# Shaping an antibody against a merR-type helix and loop

The surface our antibody covers is an arginine-rich helix and the loop that follows it, where small and greasy residues give way to more positive charge. It belongs to an HTH merR-type domain-containing protein from a Bacteroidota bacterium, and the binder is an antibody Fv. All structures and effects here are computed predictions, plausible but untested by experiment.

Target: MPSTKRYYTLSEIATLLHVPEYQARRWVRLFLALPPRKMYRIPAESLPLLQKVRTGVYVHRLRGQELRAFVEGKANLPTAVDYPTLLRTLLAEIEACLKELGDPPLKEP

Starting binder: VH: EVKLVESGGGLVKPGGSLKLSCAASGFIDDDYEISWVRQTADKRLEWVASIYLSKYIYYSGSVKGRFTISRDIARNILYLQMSSLRSEDTAMYYCARDDERTDTIEYWGQGTLVTVSA VL: DVVVTQTPLSLPVSLGDQASISCRSSQSLLGNDGNNDLEWYLQKPGQSPKLLIYKASNRLSGVPDRFSGSGSGTDFTLKISRVEAEDLGVYYCFQDLQYPLTFGGGTKLEIK

The two are predicted to dock like this:
Amino acid sequence: MPSTKRYYTLSEIATLLHVPEYQARRWVRLFLALPPRKMYRIPAESLPLLQKVRTGVYVHRLRGQELRAFVEGKANLPTAVDYPTLLRTLLAEIEACLKELGDPPLKEP
Amino acid sequence: EVKLVESGGGLVKPGGSLKLSCAASGFIDDDYEISWVRQTADKRLEWVASIYLSKYIYYSGSVKGRFTISRDIARNILYLQMSSLRSEDTAMYYCARDDERTDTIEYWGQGTLVTVSA
Amino acid sequence: DVVVTQTPLSLPVSLGDQASISCRSSQSLLGNDGNNDLEWYLQKPGQSPKLLIYKASNRLSGVPDRFSGSGSGTDFTLKISRVEAEDLGVYYCFQDLQYPLTFGGGTKLEIK
């Protein structure tokens, strides 16, 4: 069973990171260097980077250049990843995929 | 508070050049999309150019090849270098910035008038 | 290029009337995030444009609730339930789904 999509929407990213959609949009634009008007197809392999951004913002209260330095690995701050929440979110996606195989397709991504 | 102040407008002959500036107070850096928007005497609004991350630069077809958007991050200033000016470039030129919450142009300066006339 | 077309170009009203302004796009403005990238601005005389409505239907903080935006895809409407003197000016719709970014031609809301 595929547990990982190739691409996520902004709404899915916001859900996975437990942040408002506008916050996810800001991080996607800034840290994934996507064009401002690009239709959002966020690579699944970008999730670890976005989680590090979340840690910098919410755990270490970083902004601006301090946040960028942390994300790029130039700051000596511990990384606090909320693995239980991430794992629960991934399990919910797996369960949704399993229901699709036995149920009508979901209307939303 | 985000505040944008345009300057550098004036009277110029067709074929001439002019450089507009937009000074930000508060905050202007490359993690916001900053745009030039112009308004002609008939009140039509036309997007002119945008810059984001000093990397994504877009021009309207009417100015592409003649206008150059750029910025000085250290001085917190956005520029519009205008060349080969035409009478249809006569307009009030606004500097404008997006916001992360609305994800659209939200903050506007007061504008600087450019008149292209023989 | 996406063309957005406003109607009417001039909208004379009496104070207290309901006003309705239409914006039609040559292409769908519905993004893959489920939002319609259409905005409404008001420009009062002698002022810069001010954002009223973003993403078709969201009022900016501080905008009175007599303003409402609706529509999806290609057809959008701004309604003012009870026009007040401070609402007079020129209204613009604006799409920012794709470059070039484009404004409607404007609708002048004025007293009959």

Binder residues carry H: or L: for the heavy or light chain, and target residues have no prefix. Numbering runs sequentially along each chain, without an antibody numbering scheme.

At the start, H:D31 and H:E100 form salt bridges with R26, H:D103 with R25 and R29, and H:D98 with R29. H:R101 hydrogen-bonds to Y22. Along the loop, H:Y52 and H:Y56 cover the stretch from A33 to P36, while H:E33 and L:D96 pair with R37. We compare each variant with the working design, the best so far.

## Around the proline loop and its basic neighbours

What does H:Y32→H/L:D96→E/L:Y99→S do to affinity for the target?

Result: It leaves predicted affinity about the same, so we keep the starting design. The antibody sits differently, however. In CDR-L3, L:E96 only grazes P36 where the aspartate bridged to R37, and L:S99 gives up the tyrosine's contact with R37. H:H32, like the tyrosine, only brushes R26. Apparently this grip on R37 is dispensable.

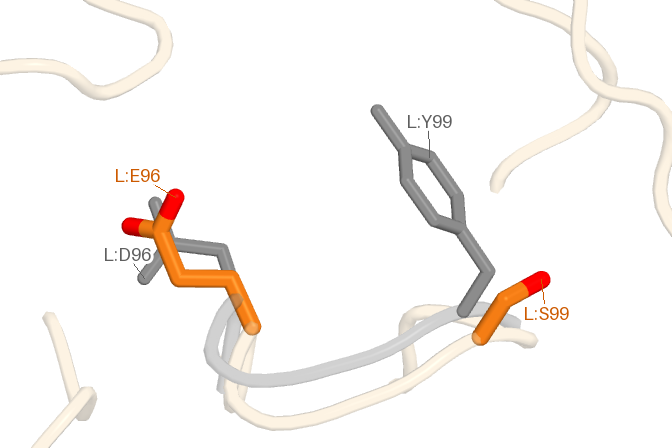
L:D96→E and L:Y99→S, with old side chains gray and new ones orange; target residues, blue in these close-ups, are too distant to appear here. Only one of the repeated predictions is pictured each time, with dashes for its possible hydrogen bonds; some don't hold up in repeat predictions, and the text doesn't count them.

How would you characterise binding after H:Y52→Q/H:Y56→W/L:D33→K?

Result: Impaired, by prediction, and the complex becomes too uncertain to read. The CDR-H2 tyrosines lay against the loop and hydrogen-bonded to the backbone of R29 and A33. Glutamine lacks a ring, and tryptophan may be too bulky. Any benefit from reversing L:D33, which sat near the similarly charged E21, stays hidden.

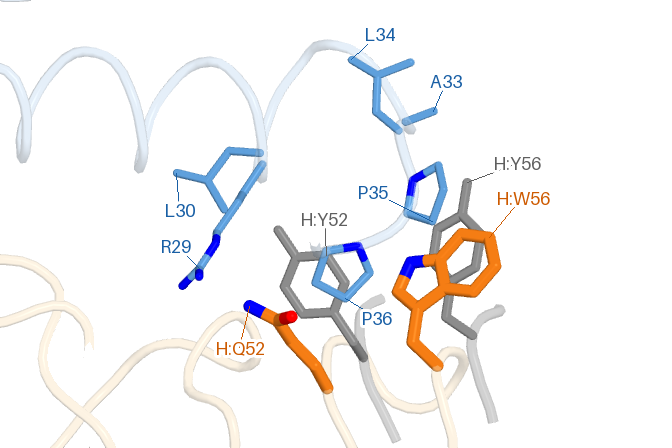
H:Y52→Q and H:Y56→W beside R29 and the A33 to P36 stretch.

Is H:Y32→R/L:D33→S/L:D96→E likely to strengthen binding?

Result: No, it probably weakens it, and no reliable placement emerges. L:D96→E, which lengthens the partner of R37, was tolerated earlier, so suspicion shifts to the other swaps. L:S33 removes a charge near E21, while H:R32 puts one beside R26, where repulsion is plausible.

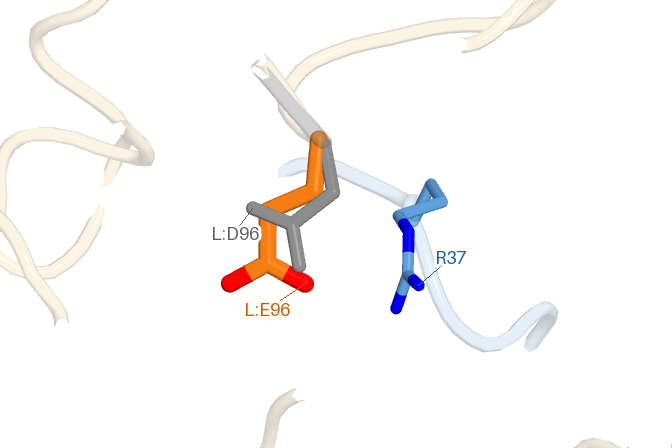
L:D96→E next to R37.

Does H:D31→E/H:Y56→F/L:D37→Y compromise recognition of the target?

Result: No, predicted recognition improves, and this becomes the working design. In CDR-H1, the longer H:E31 keeps R26 and L30 and adds a salt bridge to R68. H:F56 loses the hydrogen bond to A33 but still covers A33, L34 and P35. In CDR-L1, L:Y37 rests against K38, where the aspartate had no lasting contact.

Elsewhere, H:Y32 gains a hydrogen bond to R26 and H:D103 a bridge to K38, while the bridges from H:E33 to R37 and H:D98 to R29 disappear. We cannot divide the credit among the swaps.

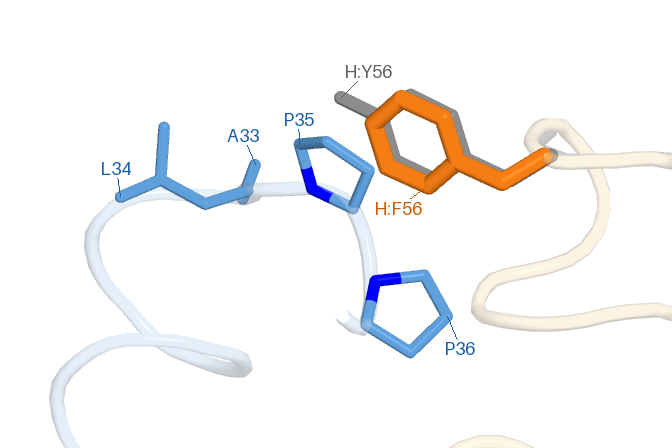
H:Y56→F against A33, L34, P35 and P36.

Is H:Y52→W/H:F56→D/H:R101→F predicted to be the better binder?

Result: No, it is predicted worse, with its position unresolved. H:W52 enlarges the ring that lay on R29 and P36, and H:D56 offers charge to a nonpolar patch. In CDR-H3, H:F101 cannot reproduce the arginine's hydrogen bond to Y22. Any of these could cost binding.

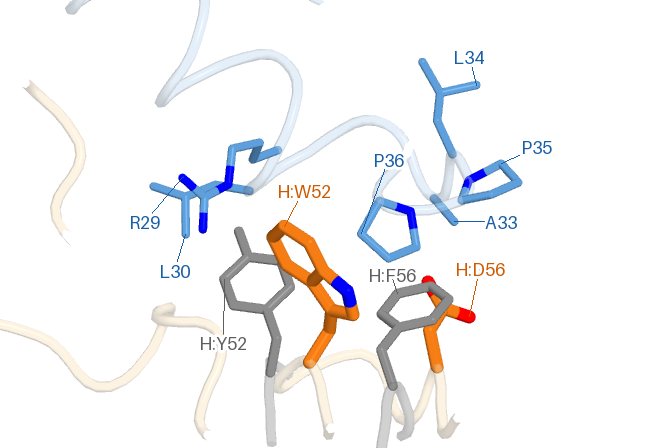
H:Y52→W and H:F56→D near R29, L34, P35 and P36.

## The helix arginines and K38

What happens to affinity with H:Y32→K/L:G31→Y/L:Y37→W?

Result: Predicted affinity drops sharply, and the model cannot settle on a complex. Lysine replaces a hydrogen-bonding partner of R26 with a like charge. CDR-L1 also gains bulk, both at a glycine that skimmed M39 and at the tyrosine on K38, so crowding is possible too.

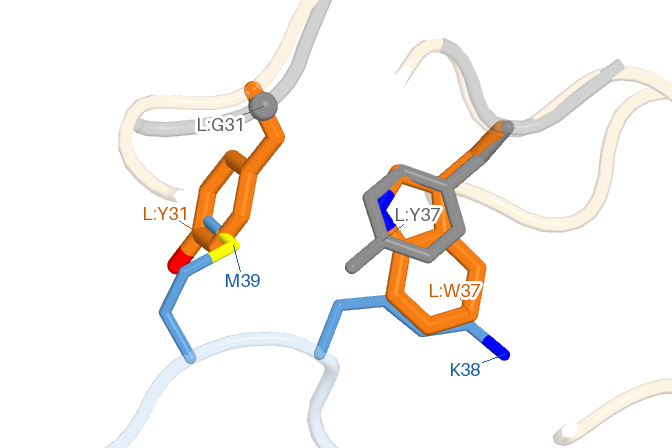
L:G31→Y and L:Y37→W beside K38 and M39.

How would you describe binding with H:I28→P/H:D103→S/L:Y37→V?

Result: Severely impaired in the prediction, with no dependable geometry. H:D103 bridged R25, R29 and K38, tying helix to loop, and neutral serine cannot replace that charge. Valine also removes the ring against K38. H:I28 only brushed G64, although proline could distort CDR-H1.

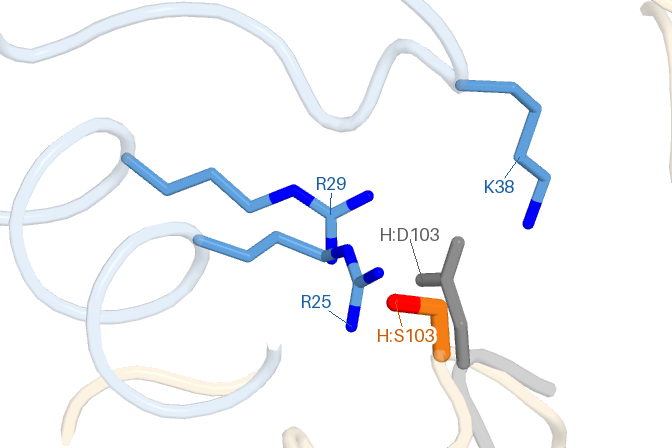
H:D103→S among R25, R29 and K38.

Should we expect H:Y32→W/H:Y52→W/H:K55→N to strengthen binding?

Result: No, it probably weakens it greatly, leaving the arrangement uncertain. The tyrosines fitted against R26, and against R29 and P36, and tryptophan may be too large for these places. H:K55 had only a glancing contact with A33, making it a less obvious cause.

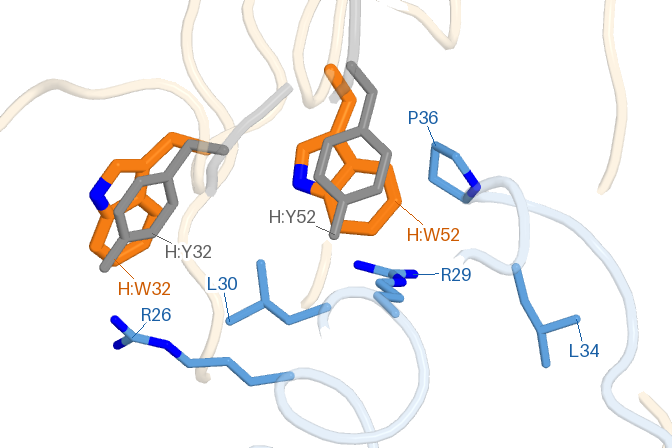
H:Y32→W and H:Y52→W near R26, R29 and P36.

Does recognition suffer with H:I28→F/H:D103→S/L:D33→V?

Result: Yes, predicted recognition suffers badly, and no trustworthy complex forms. H:F28 enlarges a marginal neighbour of G64, and L:V33 replaces an aspartate that now lies on M39. The loss of H:D103 recurs with different companions, which strengthens the case for its salt bridges without isolating them.

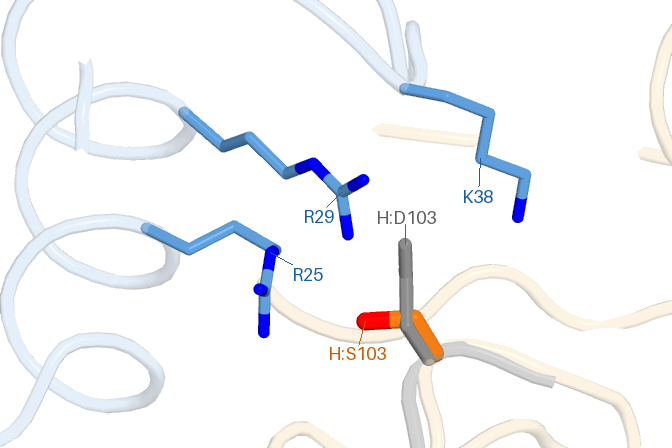
H:D103→S facing R25, R29 and K38.

Does H:E100→R/H:D103→G/L:L97→P make the better predicted binder?

Result: No, a far worse one, which the model cannot place with assurance. CDR-H3 loses both H:D103 and the bridge from H:E100 to R26, and presents arginine to an already positive helix. Proline replaces a leucine touching K38. Charge mismatch is the simplest reading.

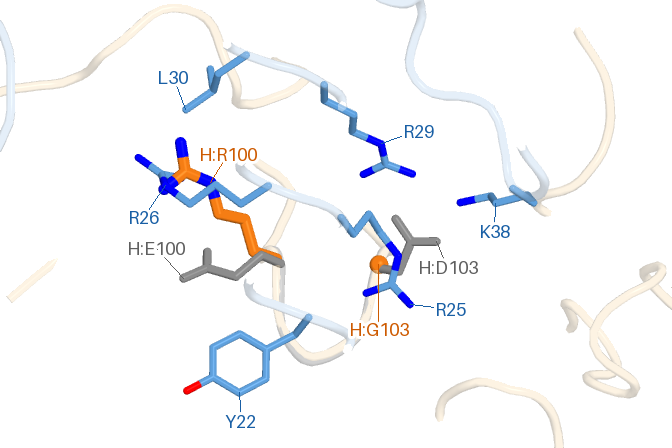
H:E100→R and H:D103→G beside R25, R26, R29 and K38.

## Where the helix meets the loop, and the rim

What is the effect of H:E33→D/H:D98→Y/L:L97→K on affinity?

Result: It raises predicted affinity, and we carry all three swaps forward. H:D33 keeps the contact with P36. H:Y98 grazes K38, where the aspartate grazed R29, and L:K97 loses the leucine's contact with K38. H:Y32 also loses its hydrogen bond to R26. These contacts do not explain the gain.

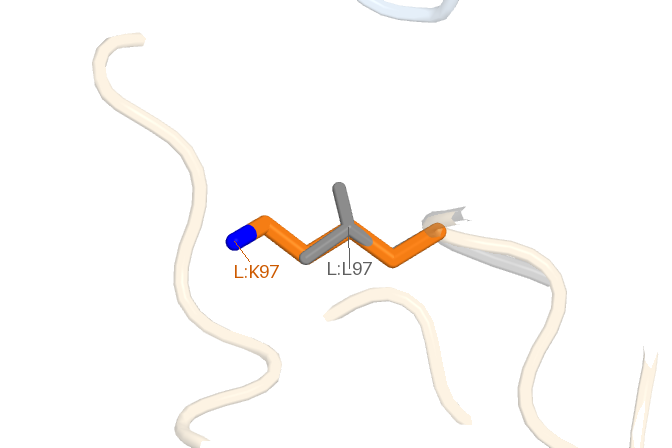
L:L97→K, with no target residue near enough to be drawn.

How does binding fare with H:L53→M/L:N32→G/L:Y37→V?

Result: It is predicted to be heavily impaired, and the new contacts cannot be read. H:L53 only skimmed R29 and L30, as L:N32 did M39. The clearest loss is again the tyrosine on K38, whose flat ring suits lysine's long carbon chain, though glycine may also loosen CDR-L1.

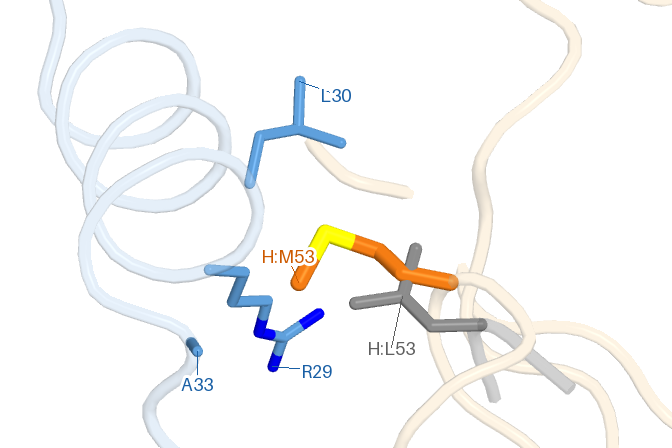
H:L53→M near R29, L30 and A33.

Is binding likely to tighten with H:D29→I/H:K55→G/H:E100→D?

Result: No, it probably weakens. H:I29 forfeits a salt bridge to R26, and H:G55 a light touch on A33. The shorter H:D100 keeps both its bridge to R26 and its backbone hydrogen bond with R25, and H:D33 even gains a bridge to R29. The contacts leave the cause unclear.

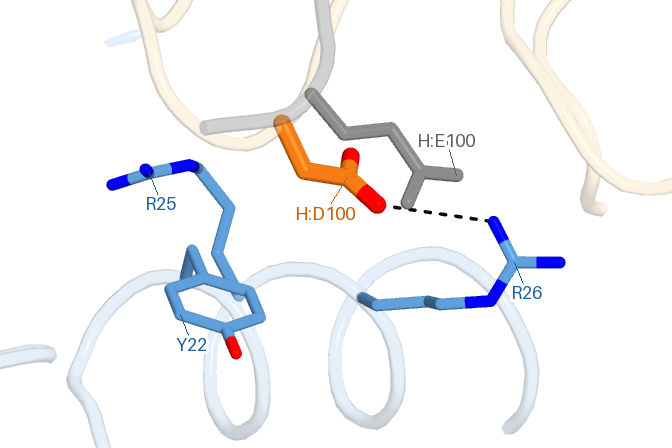
H:E100→D beside Y22, R25 and R26.

Does H:F56→E/H:Y58→F/H:Y98→E compromise recognition?

Result: Yes, severely in the prediction, and the docking becomes unreliable. H:F56 covered A33 through P36, and an acid here again accompanies a loss, probably because these side chains offer no compensating charge. H:Y58 only edged P35 and P36, and H:Y98 was just within reach of K38.

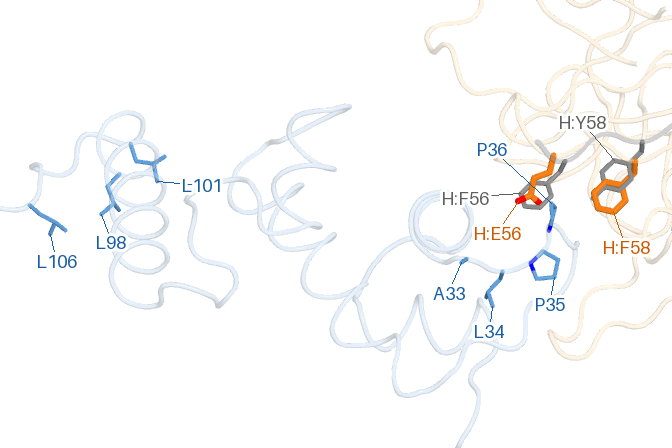
H:F56→E and H:Y58→F along A33, L34, P35 and P36.

Is H:D29→L/H:S54→W/H:K55→G predicted to bind better?

Result: Yes, and it becomes the working design. H:S54 made no lasting contact, whereas H:W54 lies across L30, F31, L32 and A33 and hydrogen-bonds to the backbone of R29 and L32. H:Y32 regains its hydrogen bond to R26, though H:D103 loses its bridge to R29.

H:L29 and H:G55 give up the contacts with R26 and A33, just as H:I29 and H:G55 did in a weaker variant. That points to the tryptophan as the likely source of the gain, and suggests that those losses are affordable.

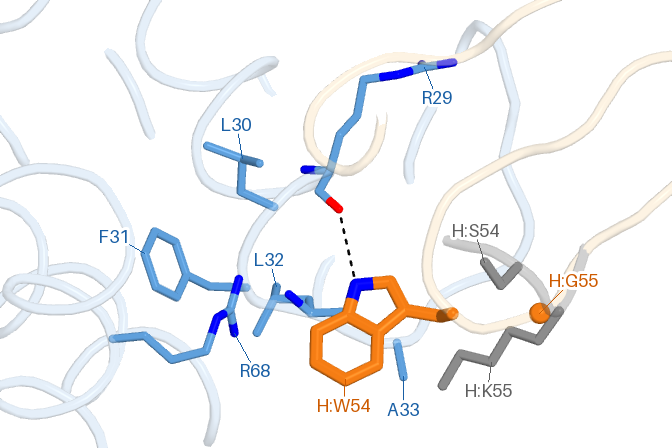
H:S54→W and H:K55→G beside R29 to A33 and R68.

What does H:I28→D/L:K97→L/L:Y99→V do to affinity?

Result: It raises predicted affinity, and we keep these swaps. The restored L:L97 brushes K38 and M39, where lysine brushed only M39. Neither H:28 nor L:99 holds the target before or after. The antibody shifts, and H:F56 slips off A33. Making the binder less positive may suit this basic surface, but direct contacts give little explanation.

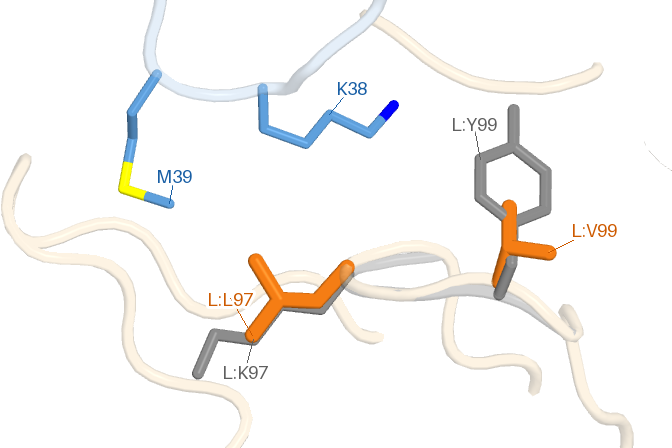
L:K97→L and L:Y99→V near K38 and M39.

## What this target wants

That last variant is the best overall, predicted to bind far better than the start, with a confidently modelled interface.

Final binder: VH: EVKLVESGGGLVKPGGSLKLSCAASGFDLDEYDISWVRQTADKRLEWVASIYLWGFIYYSGSVKGRFTISRDIARNILYLQMSSLRSEDTAMYYCARYDERTDTIEYWGQGTLVTVSA VL: DVVVTQTPLSLPVSLGDQASISCRSSQSLLGNDGNNYLEWYLQKPGQSPKLLIYKASNRLSGVPDRFSGSGSGTDFTLKISRVEAEDLGVYYCFQDLQVPLTFGGGTKLEIK

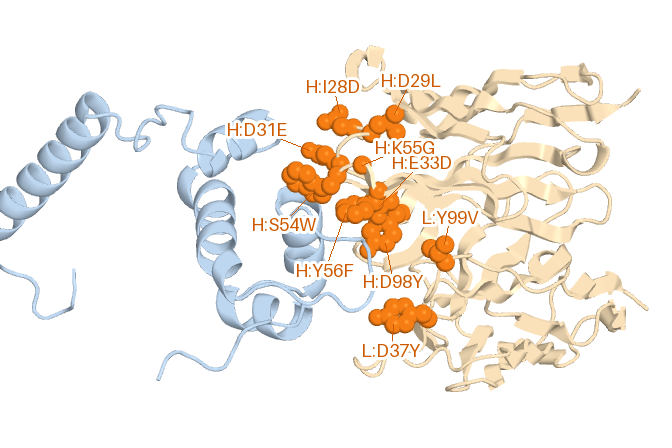
The final complex, with the target pale blue, the binder pale orange and side chains that differ from the start as orange spheres.

The predictions favor acids facing the positive residues: H:E31 at R26, H:D33 at R29, H:E100 at R26 and R29, H:D103 at R25 and K38, and L:D96 at K38. Every variant lacking H:D103 fares far worse. Hydrogen bonds from H:Y32 to R26 and H:R101 to Y22 complete the hold on the helix.

They also favor well-fitted aromatic rings. H:W54 covers the junction from L30 to A33, H:Y52, H:F56 and H:Y58 gather around P36, H:Y98 lies on R29, and L:Y37 supports K38.

They disfavor positive charge at H:32 or H:100, acids at H:56, and valine at L:37. Bulk helps only selectively, since tryptophan accompanies a gain at H:54 but losses at H:32, H:52, H:56 and L:37. Because the swaps always come in groups, these preferences remain inferences about each position.